The target is 5-carboxymethyl-2-hydroxymuconate Delta-isomerase from Vogesella. The site lies mainly on two of its helices, together with a short stretch of loop.

Target sequence: MPHLYLEYSDNLAGFDAATALQQANLALEASGQFSEIDIKSRASMVSCYQVGTARDPQRAFIHARLAILEGRSEAVQQTLAQLVLDALLVHCPADPAQDVQVSCEIQQIARASYAKQHRHGQP

The binder, a 76-residue minibinder, starts as: SEEHERFYEAALPFAKALFKKLREGGEDLEGGDVPLNAAIYRFYRDLFVAAGMSIVRAEEFAARLMREARKWLRSQ

Structure prediction before any mutation:
């Protein structure tokens, strides 16, 4: 834990999702909340989406969900969400023709329903 | 660039001194105070941008600075 899930509309020309994930991971590491190696992130480009009802091809979104174990305060959760959001905003393409919404939410995972094992690689 | 590495190397001792002072004051720099750690990261990221680094470079150097300052502090 944690897991970062990034989804974005496929109309964001020039969005480098790999760089955005790396920079989000760096910000999460800098928070001191996680062991660096435990931060796992992935991105999915979504080809079937709609923003609102206008069917405007210039409307776009980037949405992140950060899954973390329960037990952190609301202030900590808000800080973590903002760190991820800031990384995404910085790396969001700046096309003035587009109306882009960028968001991050925290998903708390119950300890009773979570299991993990780390199989360490050999040197 | 050489200029960015020199600026980073000049900034690192001040970050180490800050971390030492904060720990002496009772602050938890190993993740107990997330708003504090986030604020330090953002401050140095913005400092590196002001020094002329791209935002990508500044983020990388700020995260590196946090990592190196924490590692040094553990050895104190």
């Amino acid at each position: 834990m944690p897991h970062l899930y990034l989804e974005y509309s496929d109309n964001l020309a020039g969005f480098d999702a790999a760089t955005a994930l790396q920079q989000a991971n760096l910000a999460l590491e800098a928070s001191g909340q996680f062991s660096e190696i435990d931060i796992k992130s992935r991105a999915s480009m979504v080809s079937c989406y709609q923003v609102g009802t206008a069917r405007d091809p210039q409307r776009a979104f980037i949405h992140a969900r950060l899954a973390i174990l329960e037990g952190r305060s609301e202030a900590v959760q808000q800080t973590l969400a903002q760190l991820v959001l800031d990384a995404l905003l910085v790396h969001c393409p700046a096309d003035p023709a587009q109306d882009v919404q960028v968001s991050c939410e925290i998903q708390q995972i119950a300890r009773a329903s979570y299991a993990k094992q780390h199989r360490h690689g050999q040197p | 660039s050489e200029e960015h590495e020199r600026f980073y190397e000049a900034a690192l001792p001040f970050a180490k001194a800050l971390f030492k002072k904060l720990r002496e004051g009772g602050e938890d720099l190993e993740g107990g105070d997330v708003p504090l750690n986030a604020a330090i990261y953002r401050f140095y990221r913005d400092l590196f941008v002001a020094a002329g680094m791209s935002i990508v470079r500044a983020e990388e150097f700020a995260a590196r600075l946090m990592r190196e300052a924490r590692k040094w502090l553990r050895s104190q």

On the target, one helix contributes residues from T19 to S31, the loop adds G32 and Q33, and the other helix contributes residues from A75 to H91. The binder faces them chiefly with its helices 2 and 3. All structures and binding outcomes here are computed predictions, with no experiment behind them. Each mutant is made from, and compared with, the best design so far, called the working design.

## E59Y

Does the E59Y mutant gain or lose affinity for the target? It is predicted to gain affinity. On binder helix 3, the glutamate lies against target Q23 and hydrogen-bonds to target H91. Tyrosine rests on target V90 instead, while binder Y41 picks up target L83. Covering nonpolar surface may be worth more here than the hydrogen bond. E59Y is carried forward.

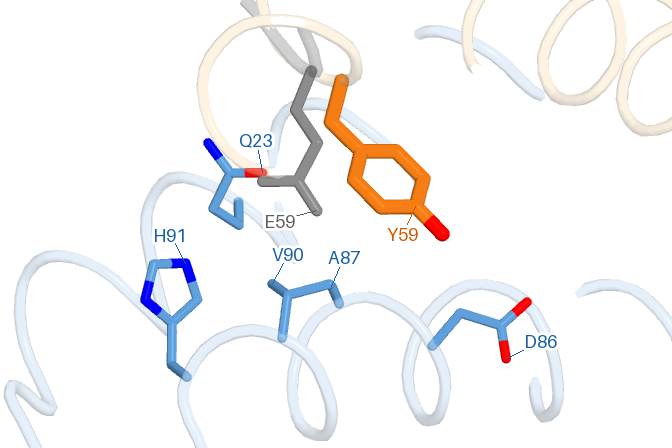
E59Y, with the old side chain gray, the new one orange, and target Q23, D86, A87, V90 and H91 blue. Here and below, any dashes link polar atoms that lie close in one sampled model; the text counts only contacts that most of the models share.

## V34A

Does V34A compromise recognition of the target? No, predicted recognition improves greatly. The valine on binder helix 2 touches target Q33, V76, T79 and L80, and alanine keeps all but L80. Elsewhere, binder N37 gains a hydrogen bond to the backbone of target S31, binder R70 settles against target A30, and binder E60 leaves target L26. The smaller side chain may let the helix seat better. V34A joins the working design.

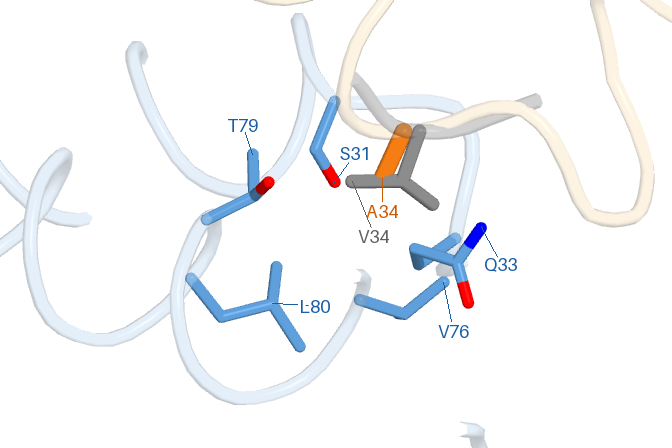
V34A beside target S31, Q33, V76, T79 and L80.

## Y59F

Is the Y59F mutant an improvement over the working design? No, it is a predicted step backward. Tyrosine now touches target Q23 and V90, whereas phenylalanine keeps only V90. Binder N37 loses its bond to the target backbone, although binder E60 bonds to target Q23 and binder M66 meets target A30. The hydroxyl seems to matter, perhaps because it suits the polar Q23.

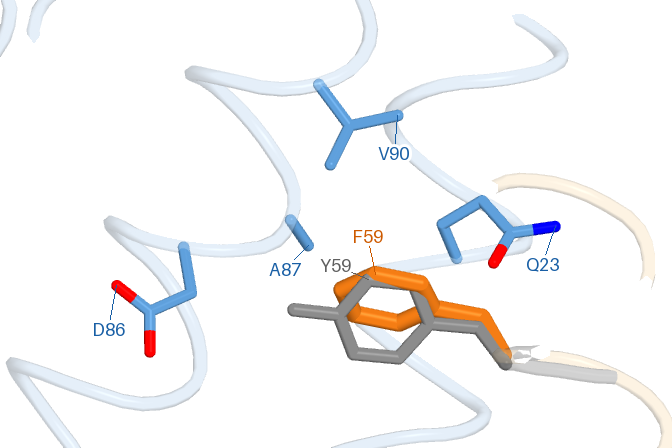
Y59F beside target Q23, D86, A87 and V90.

## Y59Q

Does Y59Q compromise binding relative to the working design? Yes, modelled binding suffers. Glutamine keeps target Q23 but gives up V90. Binder N37 loses its hydrogen bond and binder V56 leaves target H91, while binder E60 regains target L26. Tyrosine may do best because it combines a nonpolar ring with a polar tip, and it stays.

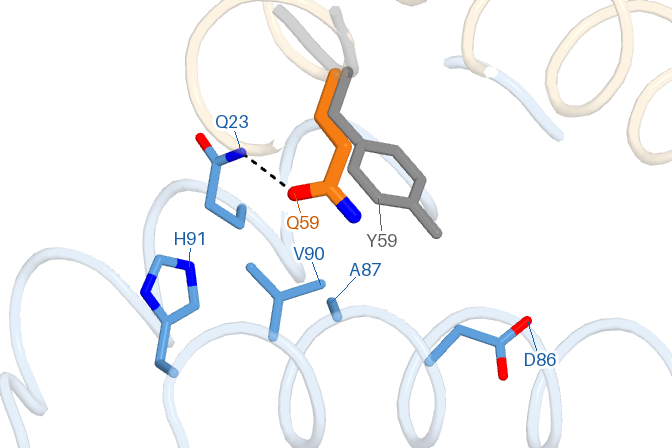
Y59Q beside target Q23, D86, A87, V90 and H91.

## V56S

Is the V56S mutant predicted to improve on the working design? No, the two are roughly equal. On binder helix 3, valine leans on target H91, whereas serine hydrogen-bonds to target Q23. One interaction appears to compensate for the other, and valine is retained.

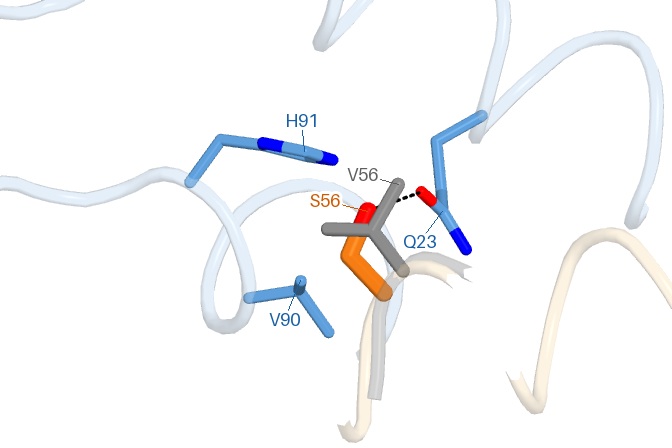
V56S beside target Q23, V90 and H91.

## A63L

Does A63L raise or lower affinity? It lowers the predicted affinity. Alanine on binder helix 3 sits against target L26, and leucine extends to E29 and A30 as well. However, binder Y41, V56 and R70 lose their packing against target L83, H91 and A30, respectively. Extra bulk here may prop the surfaces apart.

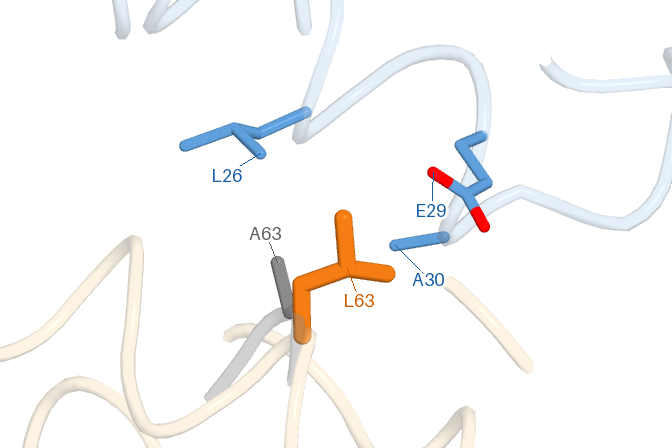
A63L beside target L26, E29 and A30.

## D33S

Does D33S impair recognition of the target? No, computed recognition is essentially unaffected. This binder loop position only grazes target Q33 with either side chain, so its negative charge probably contributes little. The working design keeps aspartate.

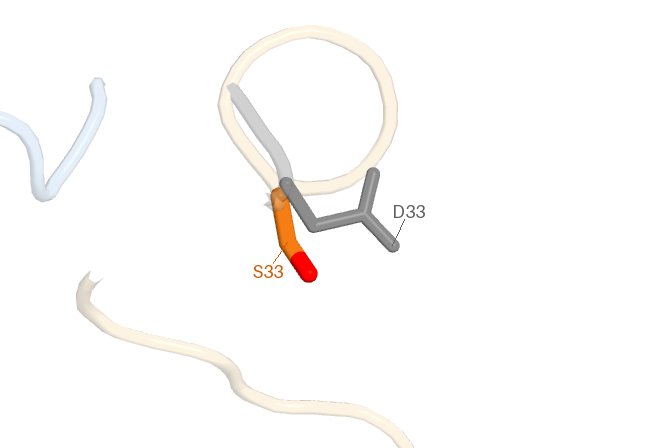
D33S, with no target residue close enough to draw.

## D33F

Is the D33F mutant a better binder than the working design? No, it is predicted to be worse. The aspartate's faint touch on target Q33 gives way to no lasting contact. Binder P35 meets target A75, but binder N37 loses its backbone partner, target S31. A bulky ring may disturb the loop and the neighbouring helix.

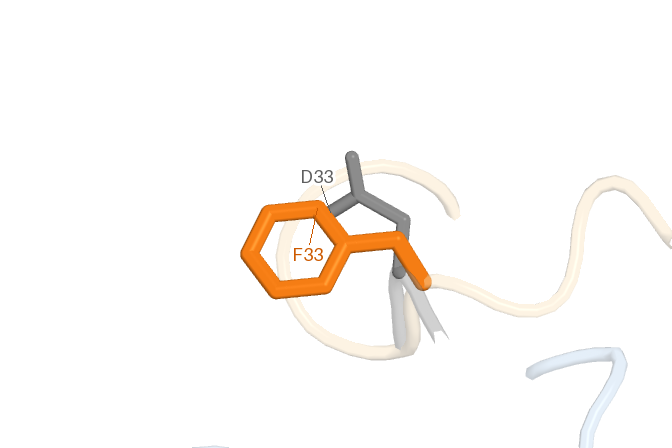
D33F, with no target residue near enough to appear.

## R67L

Does R67L weaken binding compared with the working design? Yes, binding is expected to weaken. The arginine on binder helix 3 forms a salt bridge with target E29. Leucine still touches that glutamate but cannot complement its charge, which likely explains the loss.

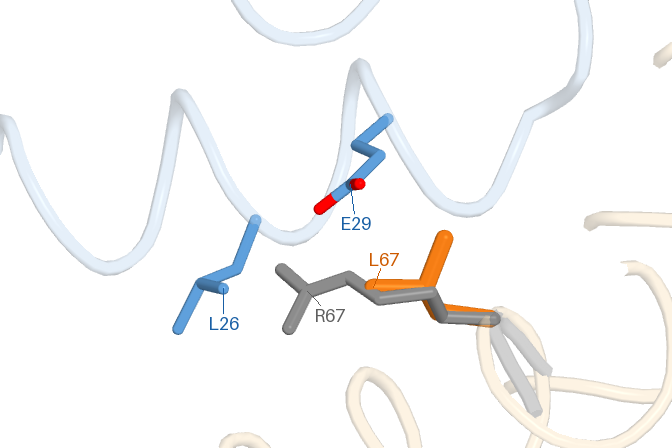
R67L beside target L26 and E29.

## R70P

Do the predictions put R70P ahead of the working design? No, it falls behind. The arginine on binder helix 3 lies against target A30 and hydrogen-bonds to its backbone. Proline holds no stable contact, although binder M66 now reaches A30. Proline cannot donate that hydrogen bond and may also distort the helix.

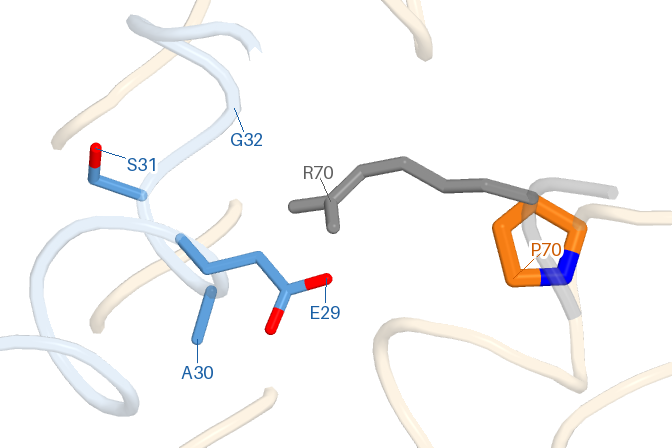
R70P beside target E29, A30, S31 and G32.

## R67D

Does the R67D mutant gain or lose affinity? It loses a great deal of predicted affinity. Where arginine pairs with target E29, the mutant cannot be placed reliably on the target, so its contacts are unknown. Repulsion between like charges could explain why aspartate fares worse than neutral leucine.

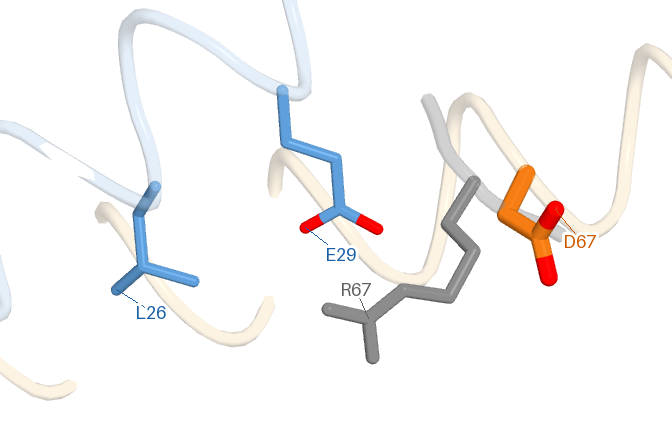
R67D with target L26 and E29.

## R70K

Does R70K compromise recognition? No, modelled recognition is about the same. Lysine loses the arginine's packing against target A30 but preserves the hydrogen bond to its backbone. Taken with the proline result, this suggests that a long, helix-compatible hydrogen-bond donor is sufficient. Arginine remains in place.

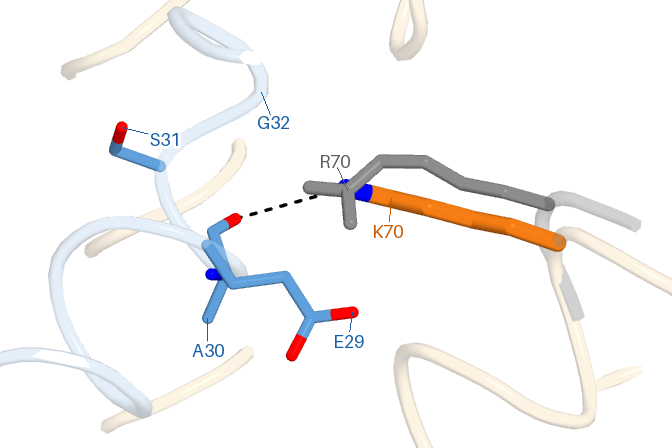
R70K beside target E29, A30, S31 and G32.

## I55R

Is I55R an improvement for binding the target? No, it is predicted to be a large step backward. Both side chains contact target V90 from binder helix 3. Meanwhile, binder Y59 loses target Q23, which bonds to binder E60 instead. A charge beside the nonpolar valine may be costly, but the contacts alone do not explain so large a drop.

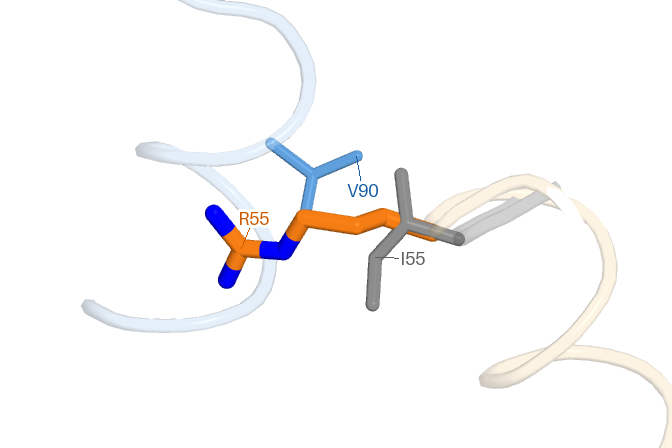
I55R beside target V90.

## R42L

Does R42L compromise binding relative to the working design? Yes, computed binding is weaker. On binder helix 2, the arginine currently only brushes target Q82, L83 and D86, though it forms a salt bridge with D86 in the starting design. Leucine makes no consistent contact, and binder N37 loses its hydrogen bond. A shorter, nonpolar side chain may be a poor match for the acidic D86.

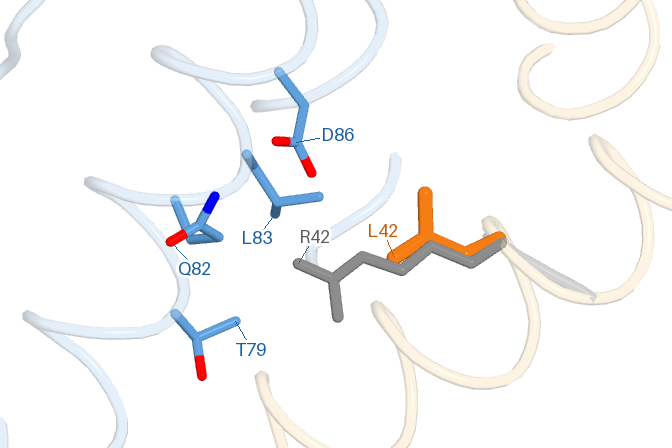
R42L beside target T79, Q82, L83 and D86.

## Y41F

Is the Y41F mutant predicted to improve on the working design? Yes, it is an improvement. The ring on binder helix 2 keeps target A27 and A30 but lets go of L83. Binder V56 shifts from target H91 to T19, binder Y59 gains target A87, and binder E60 gains target L26. Without its hydroxyl, the ring may better suit this nonpolar patch and allow helix 3 to resettle. The replacement is carried forward.

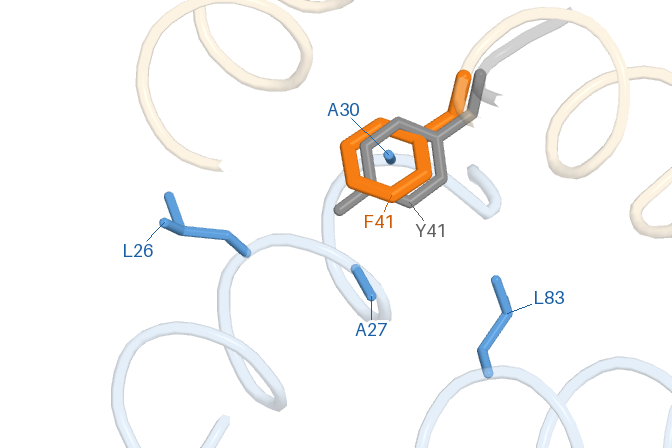
Y41F beside target L26, A27, A30 and L83.

## R42Y

Does R42Y bring a gain or a loss of affinity? Neither, as predicted affinity is about unchanged. In the updated working design, arginine forms a salt bridge with target D86. Tyrosine hydrogen-bonds to D86 and lies against both it and target L83. Given the leucine result, a polar tip that can reach D86 seems more important than charge itself. Arginine is kept.

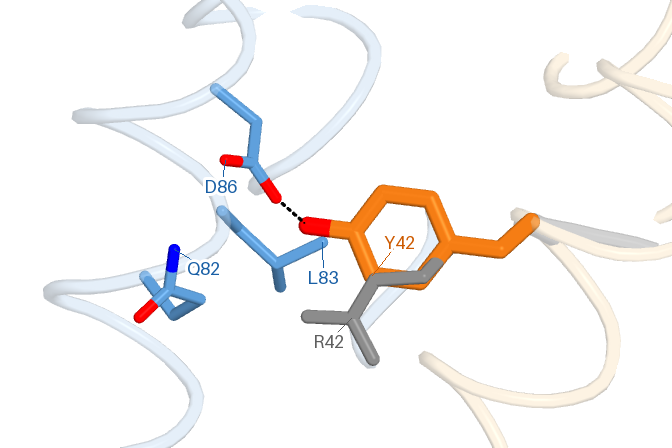
R42Y beside target Q82, L83 and D86.

## N37M

Does N37M harm recognition of the target? No, predicted recognition holds level. On binder helix 2, methionine still touches target S31 but lacks the asparagine's hydrogen bond to its backbone. A new backbone-to-backbone bond between binder G31 and target G32 may make up the difference. Asparagine stays.

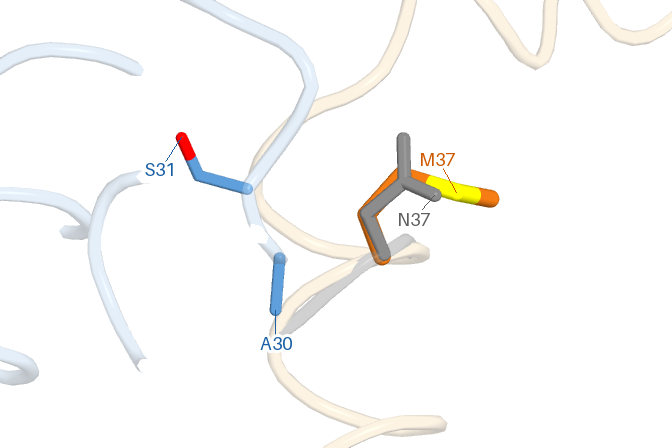
N37M beside target A30 and S31.

## What the target wants

The best design overall is V34A/Y41F/E59Y, which has a confidently modelled interface and is predicted to bind far better than the start.

Its sequence is: SEEHERFYEAALPFAKALFKKLREGGEDLEGGDAPLNAAIFRFYRDLFVAAGMSIVRAYEFAARLMREARKWLRSQ

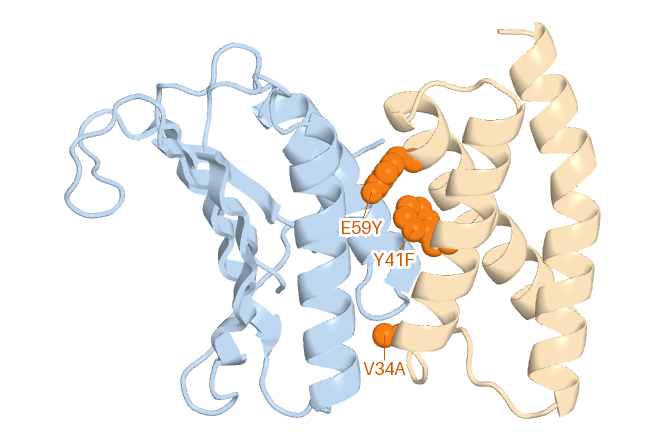
The final complex, with the target pale blue, the binder pale orange, and the side chains of V34A/Y41F/E59Y as orange spheres.

On binder helix 2, the predictions favor a small alanine at 34 against target Q33, V76 and T79, and phenylalanine over tyrosine at 41 against target A27 and A30. Position 42 suits a long side chain able to bond with target D86, while 37 accepts asparagine or methionine.

On binder helix 3, they favor nonpolar isoleucine at 55 against target V90, tyrosine at 59 by target Q23 and A87, and a small residue at 63 against target L26. Position 67 does best with a positive charge facing target E29, and 70 with arginine or lysine bonding to the backbone of target A30. Serine is tolerated at 56 and at loop position 33.

In the binder, the predictions weigh most heavily against arginine at 55 and aspartate at 67. They also disfavor leucine at 42, 63 or 67, phenylalanine at 33, proline at 70, and glutamate, glutamine or phenylalanine at 59.